# Designing a nanobody against a TfoX N-terminal domain

The target is a TfoX N-terminal domain-containing protein from the Bacteroidota/Chlorobiota group.

Target sequence: MNALNKYNEAGESIEGAVSSNFFGKPCFKYNGKAFLSFFQEQMVFKLTNPEIHKEAMSLTGTKLFDPSGKNRPMKQWVQIPSEYSEKLIYFAEKAKEL

Starting nanobody, numbered sequentially along the chain: QVQLQESGGGLVQAGGSLRLSCAASGRTDIIKIMGWFRQAPGKEREFVAAIYWILGSTYDADSVKGRFAISRDNAKNTVYLQMNSLKPEDTAVYYCAASVSARRPRDIEKYKYWGQGTQVTVSS

This is the structural model for those sequences.
């Protein structure tokens, strides 16, 4: 299973989510706000709940989203390795909640 | 379109185990969720377990949590239901079902394709 297919299934499972674009990259939006995106073969989740954010960051290989590469990460956006397949819907649901 | 064939049912003593299989054929590329449902005599068909085809996330009915486990083998287009610690109350016809929607895996109305069912009988 490739990472893009995992991204699409996770986003499509979220009630009320619509596929869109976020700064020219694919995303899913809920109530007009992006909560899930796809970057360099990994999923990026907007996790505003501190407990969920901590839970995600505890997974090996997870990091804050830093698209510039200049150590300027977007602190609410967490990049989770796609091998955590069975957890991806859970984090997408939590991201939708803002 | 999508054809589903269950196998693995039978008669088993209480406390025993069975493993059900469901082979999917036809347009399997459209499947998003595979599920197991069951229907005891005189009762409505009820949700047992479901699995997302790609992600493998699973959902179980409370009545079977900790005893039944759904799994899949995408290379074989097959899903399984491992049933452990079986009780007489688990006696039913078990149906495999497929949904082309990624939403609401417990919702029987989402499942458009159904197998013919396999009988599971648990004796005391």
């Amino acid at each position: 299973m490739n990472a893009l297919n995992k991204y699409n299934e996770a986003g499509e499972s979220i009630e009320g989510a619509v596929s869109s674009n976020f700064f020219g990259k694919p995303c899913f939006k809920y109530n007009g706000k992006a909560f899930l995106s796809f970057f360099q073969e990994q999923m990026v989740f907007k996790l505003t709940n501190p407990e969920i954010h901590k839970e995600a960051m505890s997974l090996t290989g997870t990091k804050l989203f830093d698209p510039s590469g200049k150590n300027r990460p977007m602190k609410q956006w967490v990049q989770i390795p796609s091998e955590y397949s069975e957890k991806l819907i859970y984090f997408a649901e939590k991201a939708k909640e803002l | 379109q999508v054809q589903l064939q269950e196998s693995g049912g039978g008669l088993v003593q209480a406390g025993g185990s069975l493993r059900l299989s469901c082979a999917a054929s036809g347009r399997t590329d459209i499947i998003k969720i595979m599920g197991w449902f069951r229907q005891a005599p005189g009762k409505e068909r009820e949700f047992v377990a479901a699995i997302y085809w790609i992600l493998g996330s699973t959902y179980d009915a409370d009545s079977v949590k900790g005893r039944f486990a759904i799994s899949r083998d995408n290379a074989k287009n097959t899903v399984y239901l491992q049933m452990n610690s079986l009780k007489p109350e688990d006696t039913a016809v078990y149906y495999c079902a497929a949904s082309v929607s990624a939403r609401r895996p417990r919702d029987i109305e989402k499942y458009k394709y159904w197998g013919q069912g396999t009988q599971v009988t648990v004796s005391s």

All structures and binding effects described here are computed, not measured.

## Mutant 1: Leu55→Glu

Problem: Binder Leu55, in CDR2, packs against target Lys6, Glu9, Ala10, Ser85, Leu88 and Ile89, and its backbone hydrogen-bonds to Glu9. What does Leu55→Glu do?

Solution: Predicted binding is far weaker, so the starting design remains the parent sequence. No reliable pose emerges. The replacement probably forces a charge into a largely nonpolar pocket, close to the target's acidic Glu9.

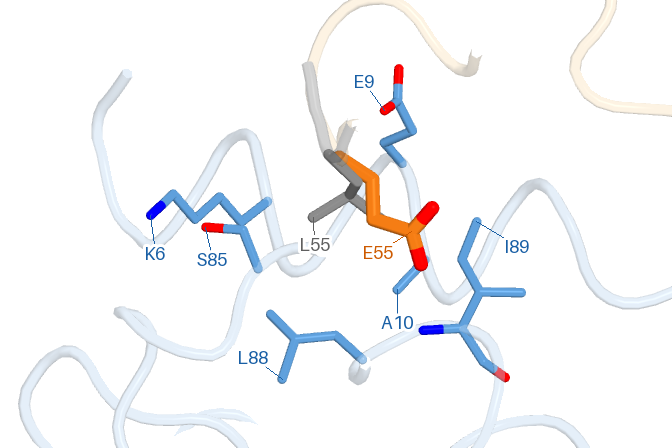
Leu55→Glu overlaid on the parent's pose near target Lys6, Glu9, Ala10, Ser85, Leu88 and Ile89, with the old side chain gray, the new one orange and target residues blue. Throughout, dashed lines are the polar contacts of just the one model drawn; the text follows the consensus of the predictions, so the two can differ.

## Mutant 2: Tyr52→Leu

Problem: Tyr52, also in CDR2, rests on target Glu9, Ser13 and Ile89. How does Tyr52→Leu compare?

Solution: The calculation strongly disfavors it, and the parent stays. Leucine reaches the same residues, but binder Ser57 loses its hydrogen bond and Arg103 shifts its packing from target Ser13 and Glu15 to Glu12. Tyrosine's broad ring may help seat both loops.

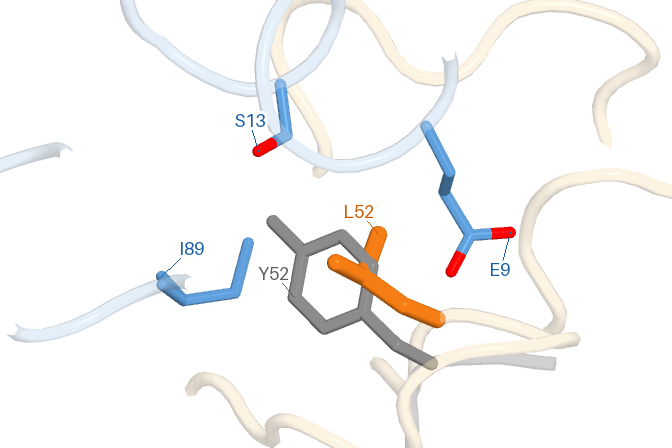
Tyr52→Leu beside target Glu9, Ser13 and Ile89.

## Mutant 3: Ser57→Thr and Arg103→Trp

Problem: Binder Ser57 hydrogen-bonds to the backbone of target Glu86. Arg103, in CDR3, bonds to the target's Glu12 backbone, packs on Ser13 and Glu15, and forms a salt bridge with Glu15. What follows from Ser57→Thr with Arg103→Trp?

Solution: Predicted affinity is higher, and this mutant becomes the parent sequence. Both hydrogen bonds survive, though the salt bridge goes and binder Ile54 leaves target Met1. Tryptophan's flat ring may cover Ser13 and Glu15 more effectively, but this mutant alone cannot divide the credit.

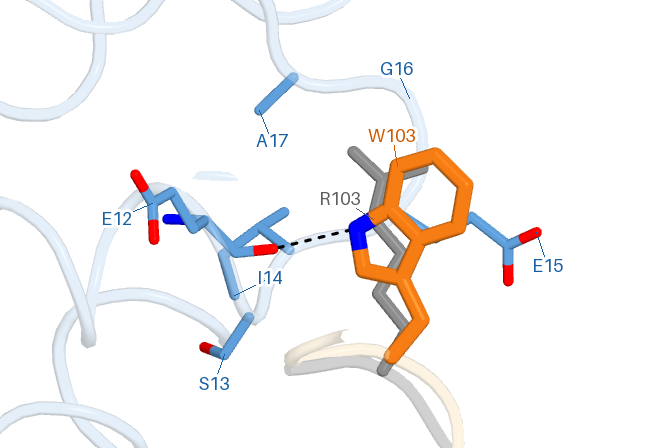
Arg103→Trp beside target Glu12 through Ala17.

## Mutant 4: Tyr52→Arg

Problem: Binder Tyr52 lies against acidic Glu9 as well as Ser13 and Ile89 on the target. What is the effect of Tyr52→Arg?

Solution: This replacement is expected to hurt greatly and is dropped. The model finds no dependable pose. An opposite charge near Glu9 apparently cannot substitute for aromatic packing.

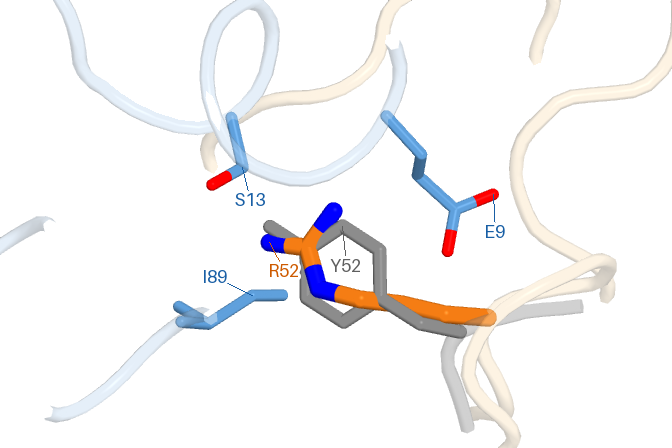
Tyr52→Arg with target Glu9, Ser13 and Ile89.

## Mutant 5: Ile54→Arg and Ala102→Asn

Problem: Ile54, in CDR2, touches target Asn5, Lys6 and Glu9, with a backbone hydrogen bond to Glu9. Ala102, in CDR3, touches target Glu12 and Ser13. How do Ile54→Arg and Ala102→Asn fare?

Solution: Predicted affinity is about the same, so the parent is retained. Arg54 packs on target Met1 and Glu9 and forms a salt bridge with Glu9, while Asn102 touches only Glu12. Binder Tyr59 gains a hydrogen bond to target Glu93, but the Lys32 salt bridge to target Glu12 and the backbone bonds to Glu9 disappear. Gains and losses seem to cancel.

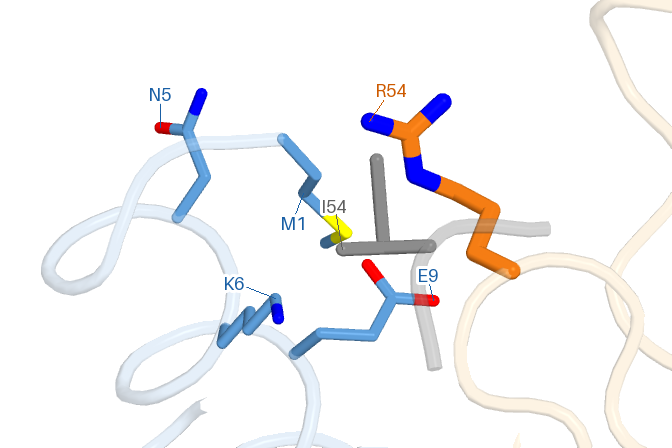
Ile54→Arg near target Met1, Asn5, Lys6 and Glu9.

## Mutant 6: Gly56→Leu and Thr57→Val

Problem: In CDR2, Gly56 only grazes target Glu86, while Thr57 hydrogen-bonds to that residue's backbone. What happens with Gly56→Leu and Thr57→Val?

Solution: Predicted binding hardly changes, and neither replacement is kept. Leu56 makes no lasting contact. Val57 lacks the hydroxyl for the hydrogen bond but packs on target Glu86 and Ile89, which may compensate.

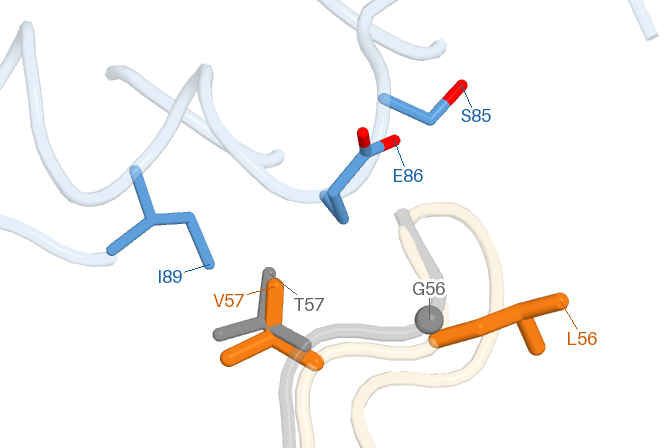
Thr57→Val and Gly56→Leu near target Ser85, Glu86 and Ile89.

## Mutant 7: Ala102→Gln and Trp103→Tyr

Problem: Binder Ala102 contacts target Glu12 and Ser13. Trp103 covers target Ser13 and Glu15 and hydrogen-bonds to the Glu12 backbone. Where do Ala102→Gln and Trp103→Tyr lead?

Solution: The pair is disfavored by the calculation, and the parent stands. Gln102 hydrogen-bonds to Glu12, but Tyr103 keeps only the packing, and binder Lys32 loses its salt bridge. The lost bonds may outweigh the new one, though either replacement could be responsible.

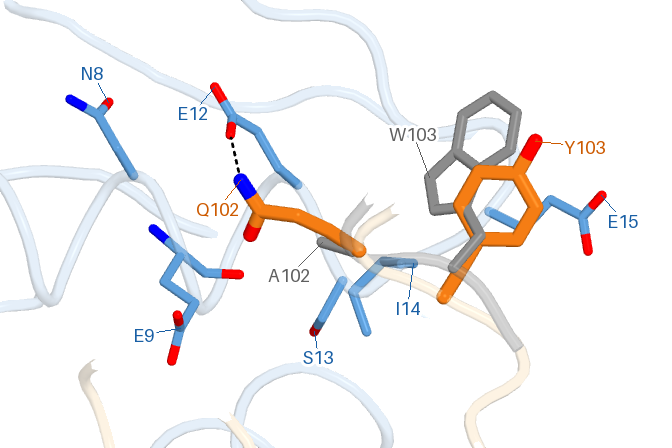
Trp103→Tyr and Ala102→Gln near target Asn8, Glu9 and Glu12 through Glu15.

## Mutant 8: Tyr52→Arg and Gly56→Ala

Problem: Binder Tyr52 packs on target Glu9, Ser13 and Ile89, and Gly56 brushes Glu86. What comes of combining Tyr52→Arg with Gly56→Ala?

Solution: Predicted affinity is much lower, and both are discarded. Arg52 touches Ser13 and Ile89 but misses Glu9, Ala56 has no stable contact, and binder Thr57 loses its hydrogen bond. Arginine is the likely cause, given its effect alone in mutant 4.

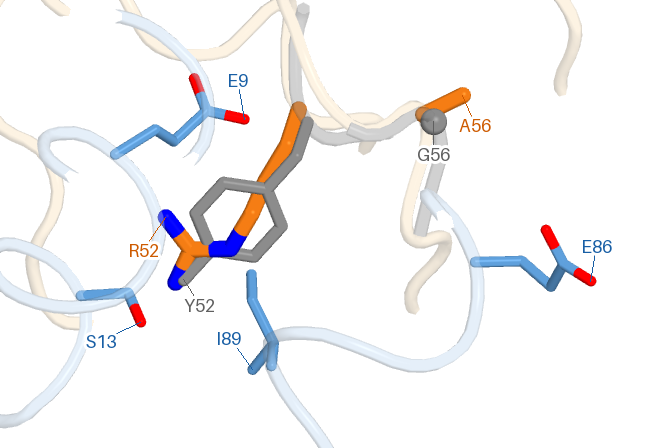
Tyr52→Arg and Gly56→Ala near target Glu9, Ser13, Glu86 and Ile89.

## Mutant 9: Leu55→Met and Trp103→Leu

Problem: Binder Leu55 occupies the pocket around target Ala10, Leu88 and Ile89, while Trp103 lies over Ser13 and Glu15 and bonds to Glu12. What do Leu55→Met and Trp103→Leu do?

Solution: Predicted binding is weaker, leaving the parent in place. Met55 stays in the pocket but no longer touches target Ala10 or Ser85. Leu103 still packs but has no side-chain donor for the Glu12 backbone. Either loss could explain the decline.

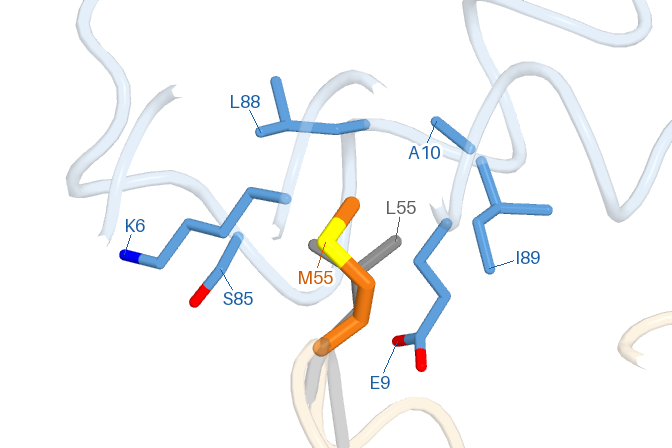
Leu55→Met among target Lys6, Glu9, Ala10, Ser85, Leu88 and Ile89.

## Mutant 10: Ala102→Pro

Problem: Binder Ala102 sits against target Glu12 and Ser13, at the end of a helix. How does Ala102→Pro fare?

Solution: It is favored by the calculation and joins the parent sequence. Pro102 packs only on Glu12, so added contacts do not explain the gain. Proline restricts the backbone and may hold CDR3 in a suitable shape.

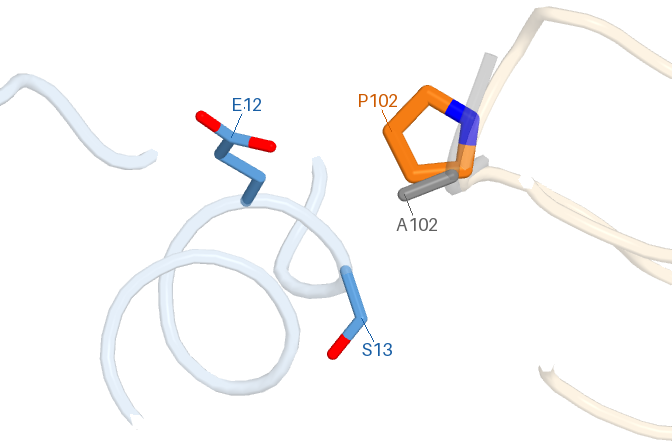
Ala102→Pro beside target Glu12 and Ser13.

## Mutant 11: Leu55→Ile and Arg104→Tyr

Problem: Binder Leu55 fills the pocket by target Ala10 and Leu88, and Arg104, in CDR3, forms a salt bridge with target Glu15. What results from Leu55→Ile with Arg104→Tyr?

Solution: Together they are expected to hurt severely, so the parent is unchanged. No convincing pose is found. Isoleucine branches nearer the backbone and may fit the pocket poorly, while tyrosine cannot form the salt bridge. Their effects cannot be separated.

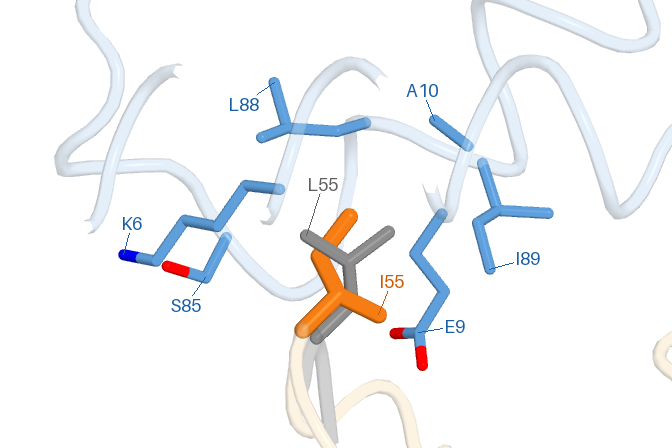
Leu55→Ile with target Lys6, Glu9, Ala10, Ser85, Leu88 and Ile89.

## Mutant 12: Ile54→Leu and Pro102→Ser

Problem: In the current parent, binder Ile54 packs on target Met1, Asn5, Lys6 and Glu9, and Pro102 on Glu12. How do Ile54→Leu and Pro102→Ser compare?

Solution: Predicted affinity falls sharply, and neither is carried forward. Leu54 keeps its backbone bond but stops packing on Met1 and Glu9, and binder Leu55 loses target Leu88. Ser102 adds a hydrogen bond to Glu12. Looser CDR2 packing, a more flexible CDR3, or both may be responsible.

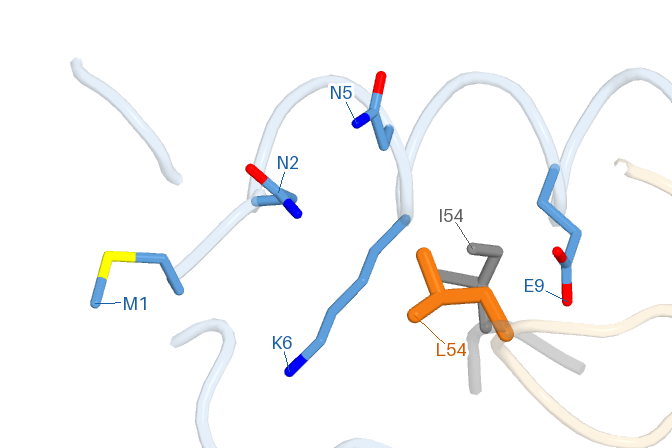
Ile54→Leu near target Met1, Asn2, Asn5, Lys6 and Glu9.

## Mutant 13: Leu55→Asn and Thr57→Lys

Problem: Binder Leu55 sits in its pocket, while Thr57 bonds to the target's Glu86 backbone and now also packs on Ile89. What is the effect of Leu55→Asn with Thr57→Lys?

Solution: The calculation strongly disfavors this mutant, and the parent remains. Its pose is uncertain. A polar amide probably suits the pocket poorly, although the long, charged lysine may contribute too.

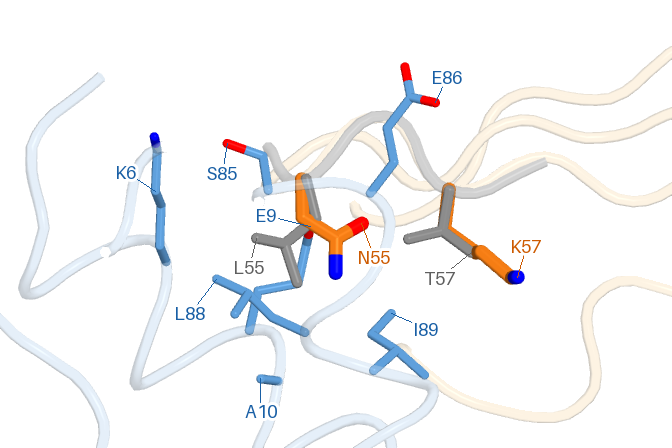
Leu55→Asn and Thr57→Lys overlaid on the parent's pose near target Lys6, Glu9, Ala10, Ser85, Glu86, Leu88 and Ile89.

## Mutant 14: Gly56→Leu

Problem: Binder Gly56 makes marginal contact with target Glu86. What does Gly56→Leu do by itself?

Solution: Predicted binding is essentially unchanged, so glycine stays. Leucine likewise only skims Glu86, suggesting that this position lies at the edge of the interface.

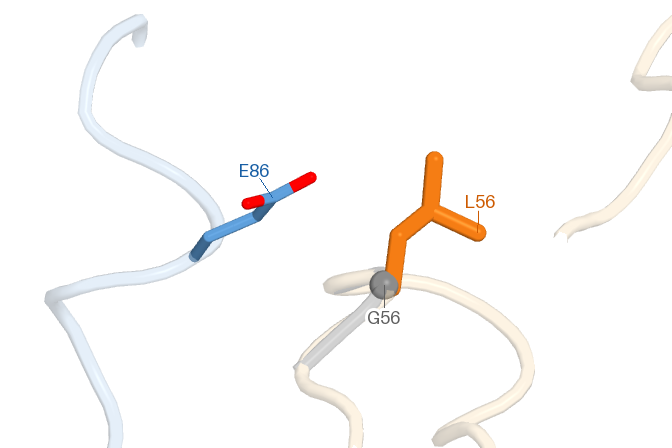
Gly56→Leu beside target Glu86.

## Mutant 15: Trp103→Arg

Problem: Binder Trp103 packs on target Ser13 and Glu15 and bonds to the Glu12 backbone. What happens when Trp103→Arg restores the starting residue?

Solution: Predicted affinity is lower, and tryptophan is retained. Arginine keeps those contacts but does not regain its salt bridge with Glu15, and binder Lys32 loses its own with Glu12. This isolates a preference for tryptophan, perhaps for its rigid, broad surface, and suggests it contributed in mutant 3.

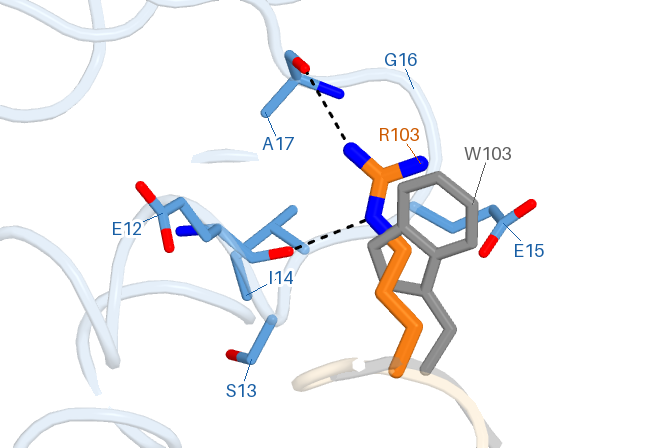
Trp103→Arg beside target Glu12 through Ala17.

## Mutant 16: Ile54→Trp

Problem: Binder Ile54 lies against target Met1, Asn5, Lys6 and Glu9. How does Ile54→Trp fare?

Solution: Predicted binding is much weaker, and the parent is kept. Trp54 trades Met1 for target Asn2, binder Leu55 gains a backbone bond to target Ser85, and Pro102 reaches Ser13. These contacts do not explain the drop, though a bulky, rigid ring may be hard to accommodate here.

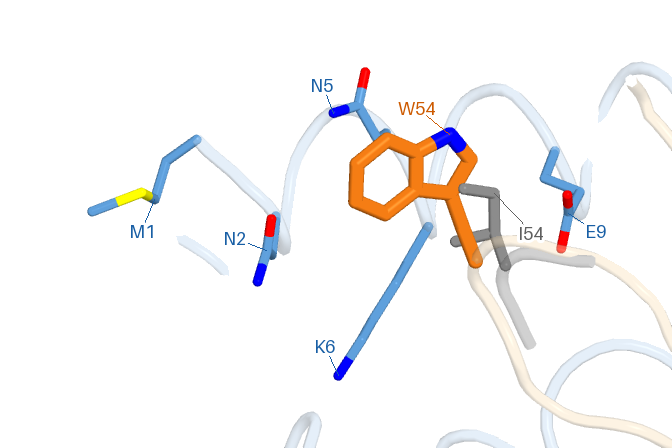
Ile54→Trp near target Met1, Asn2, Asn5, Lys6 and Glu9.

## Mutant 17: Lys32→Arg and Gly56→His

Problem: Lys32, in CDR1, forms a salt bridge with target Glu12, and binder Gly56 grazes Glu86. What follows from Lys32→Arg with Gly56→His?

Solution: The calculation shows no clear preference, so the parent carries on. Arg32 preserves the salt bridge and His56 scarcely meets Glu86. Either positive side chain appears able to serve at position 32.

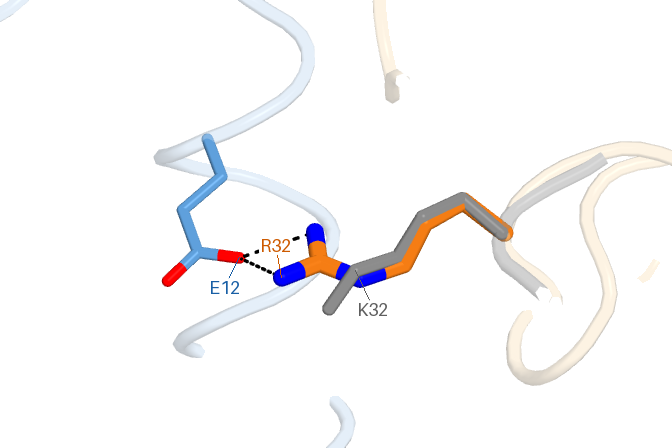
Lys32→Arg beside target Glu12.

## Mutant 18: Ile54→His and Leu55→Arg

Problem: Binder Ile54 and Leu55 pack along the target's first helix, both with backbone bonds to Glu9, and Leu55 also reaches Leu88 and Ile89. What do Ile54→His and Leu55→Arg do?

Solution: They are expected to hurt badly and are not kept. No trustworthy pose results. Burying arginine in the leucine pocket is a plausible cause, but histidine may share responsibility.

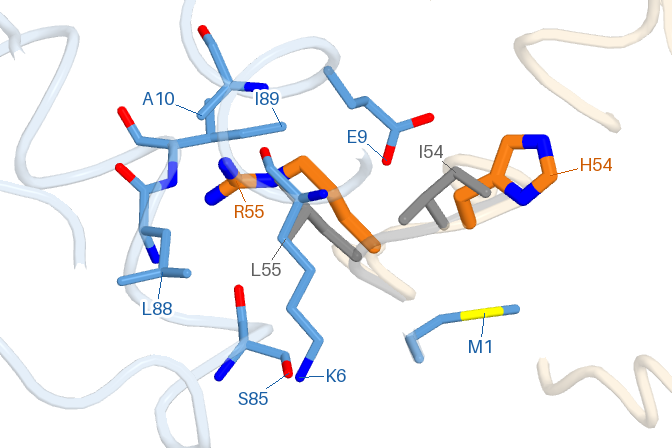
Leu55→Arg and Ile54→His overlaid on the parent's pose near target Met1, Lys6, Glu9, Ala10, Ser85, Leu88 and Ile89.

## The final design

Mutant 10 is the best overall, carrying Ser57→Thr, Ala102→Pro and Arg103→Trp. Its predicted binding is far stronger than that of the starting design, and its interface is modelled with confidence.

Final sequence: QVQLQESGGGLVQAGGSLRLSCAASGRTDIIKIMGWFRQAPGKEREFVAAIYWILGTTYDADSVKGRFAISRDNAKNTVYLQMNSLKPEDTAVYYCAASVSPWRPRDIEKYKYWGQGTQVTVSS

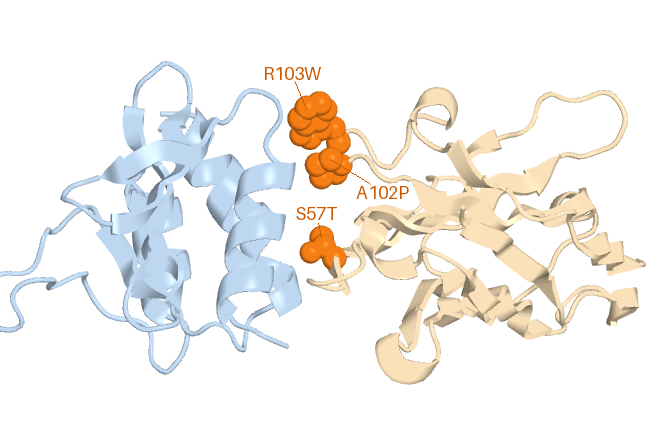
The final complex, with the target pale blue, the binder pale orange and side chains that differ from the start as orange spheres.

## What this target wants from a binder

In CDR2, the predictions favor Leu55 in the pocket between the target's helices, Tyr52 across target Glu9, Ser13 and Ile89, and Ile54 along the first helix. Every mutant altering binder position 52 or 55 has lower predicted affinity, although only glutamate is tested alone at 55. Position 57 accepts threonine's hydrogen bond or valine's packing, and position 56 appears to matter little.

In CDR3, they favor a rigid Pro102 against target Glu12, and Trp103, which combines broad packing with a hydrogen bond to the target's backbone. The final design also pairs the positive charges of Lys32 and Arg104 with target Glu12 and Glu15, although neither binder residue is tested alone.

The predictions argue against charged or polar side chains at binder position 55, loss of the ring at 52, and tryptophan at 54. They also discourage adding arginine merely because a target glutamate is nearby: on this surface, fit appears to count for more than extra charge.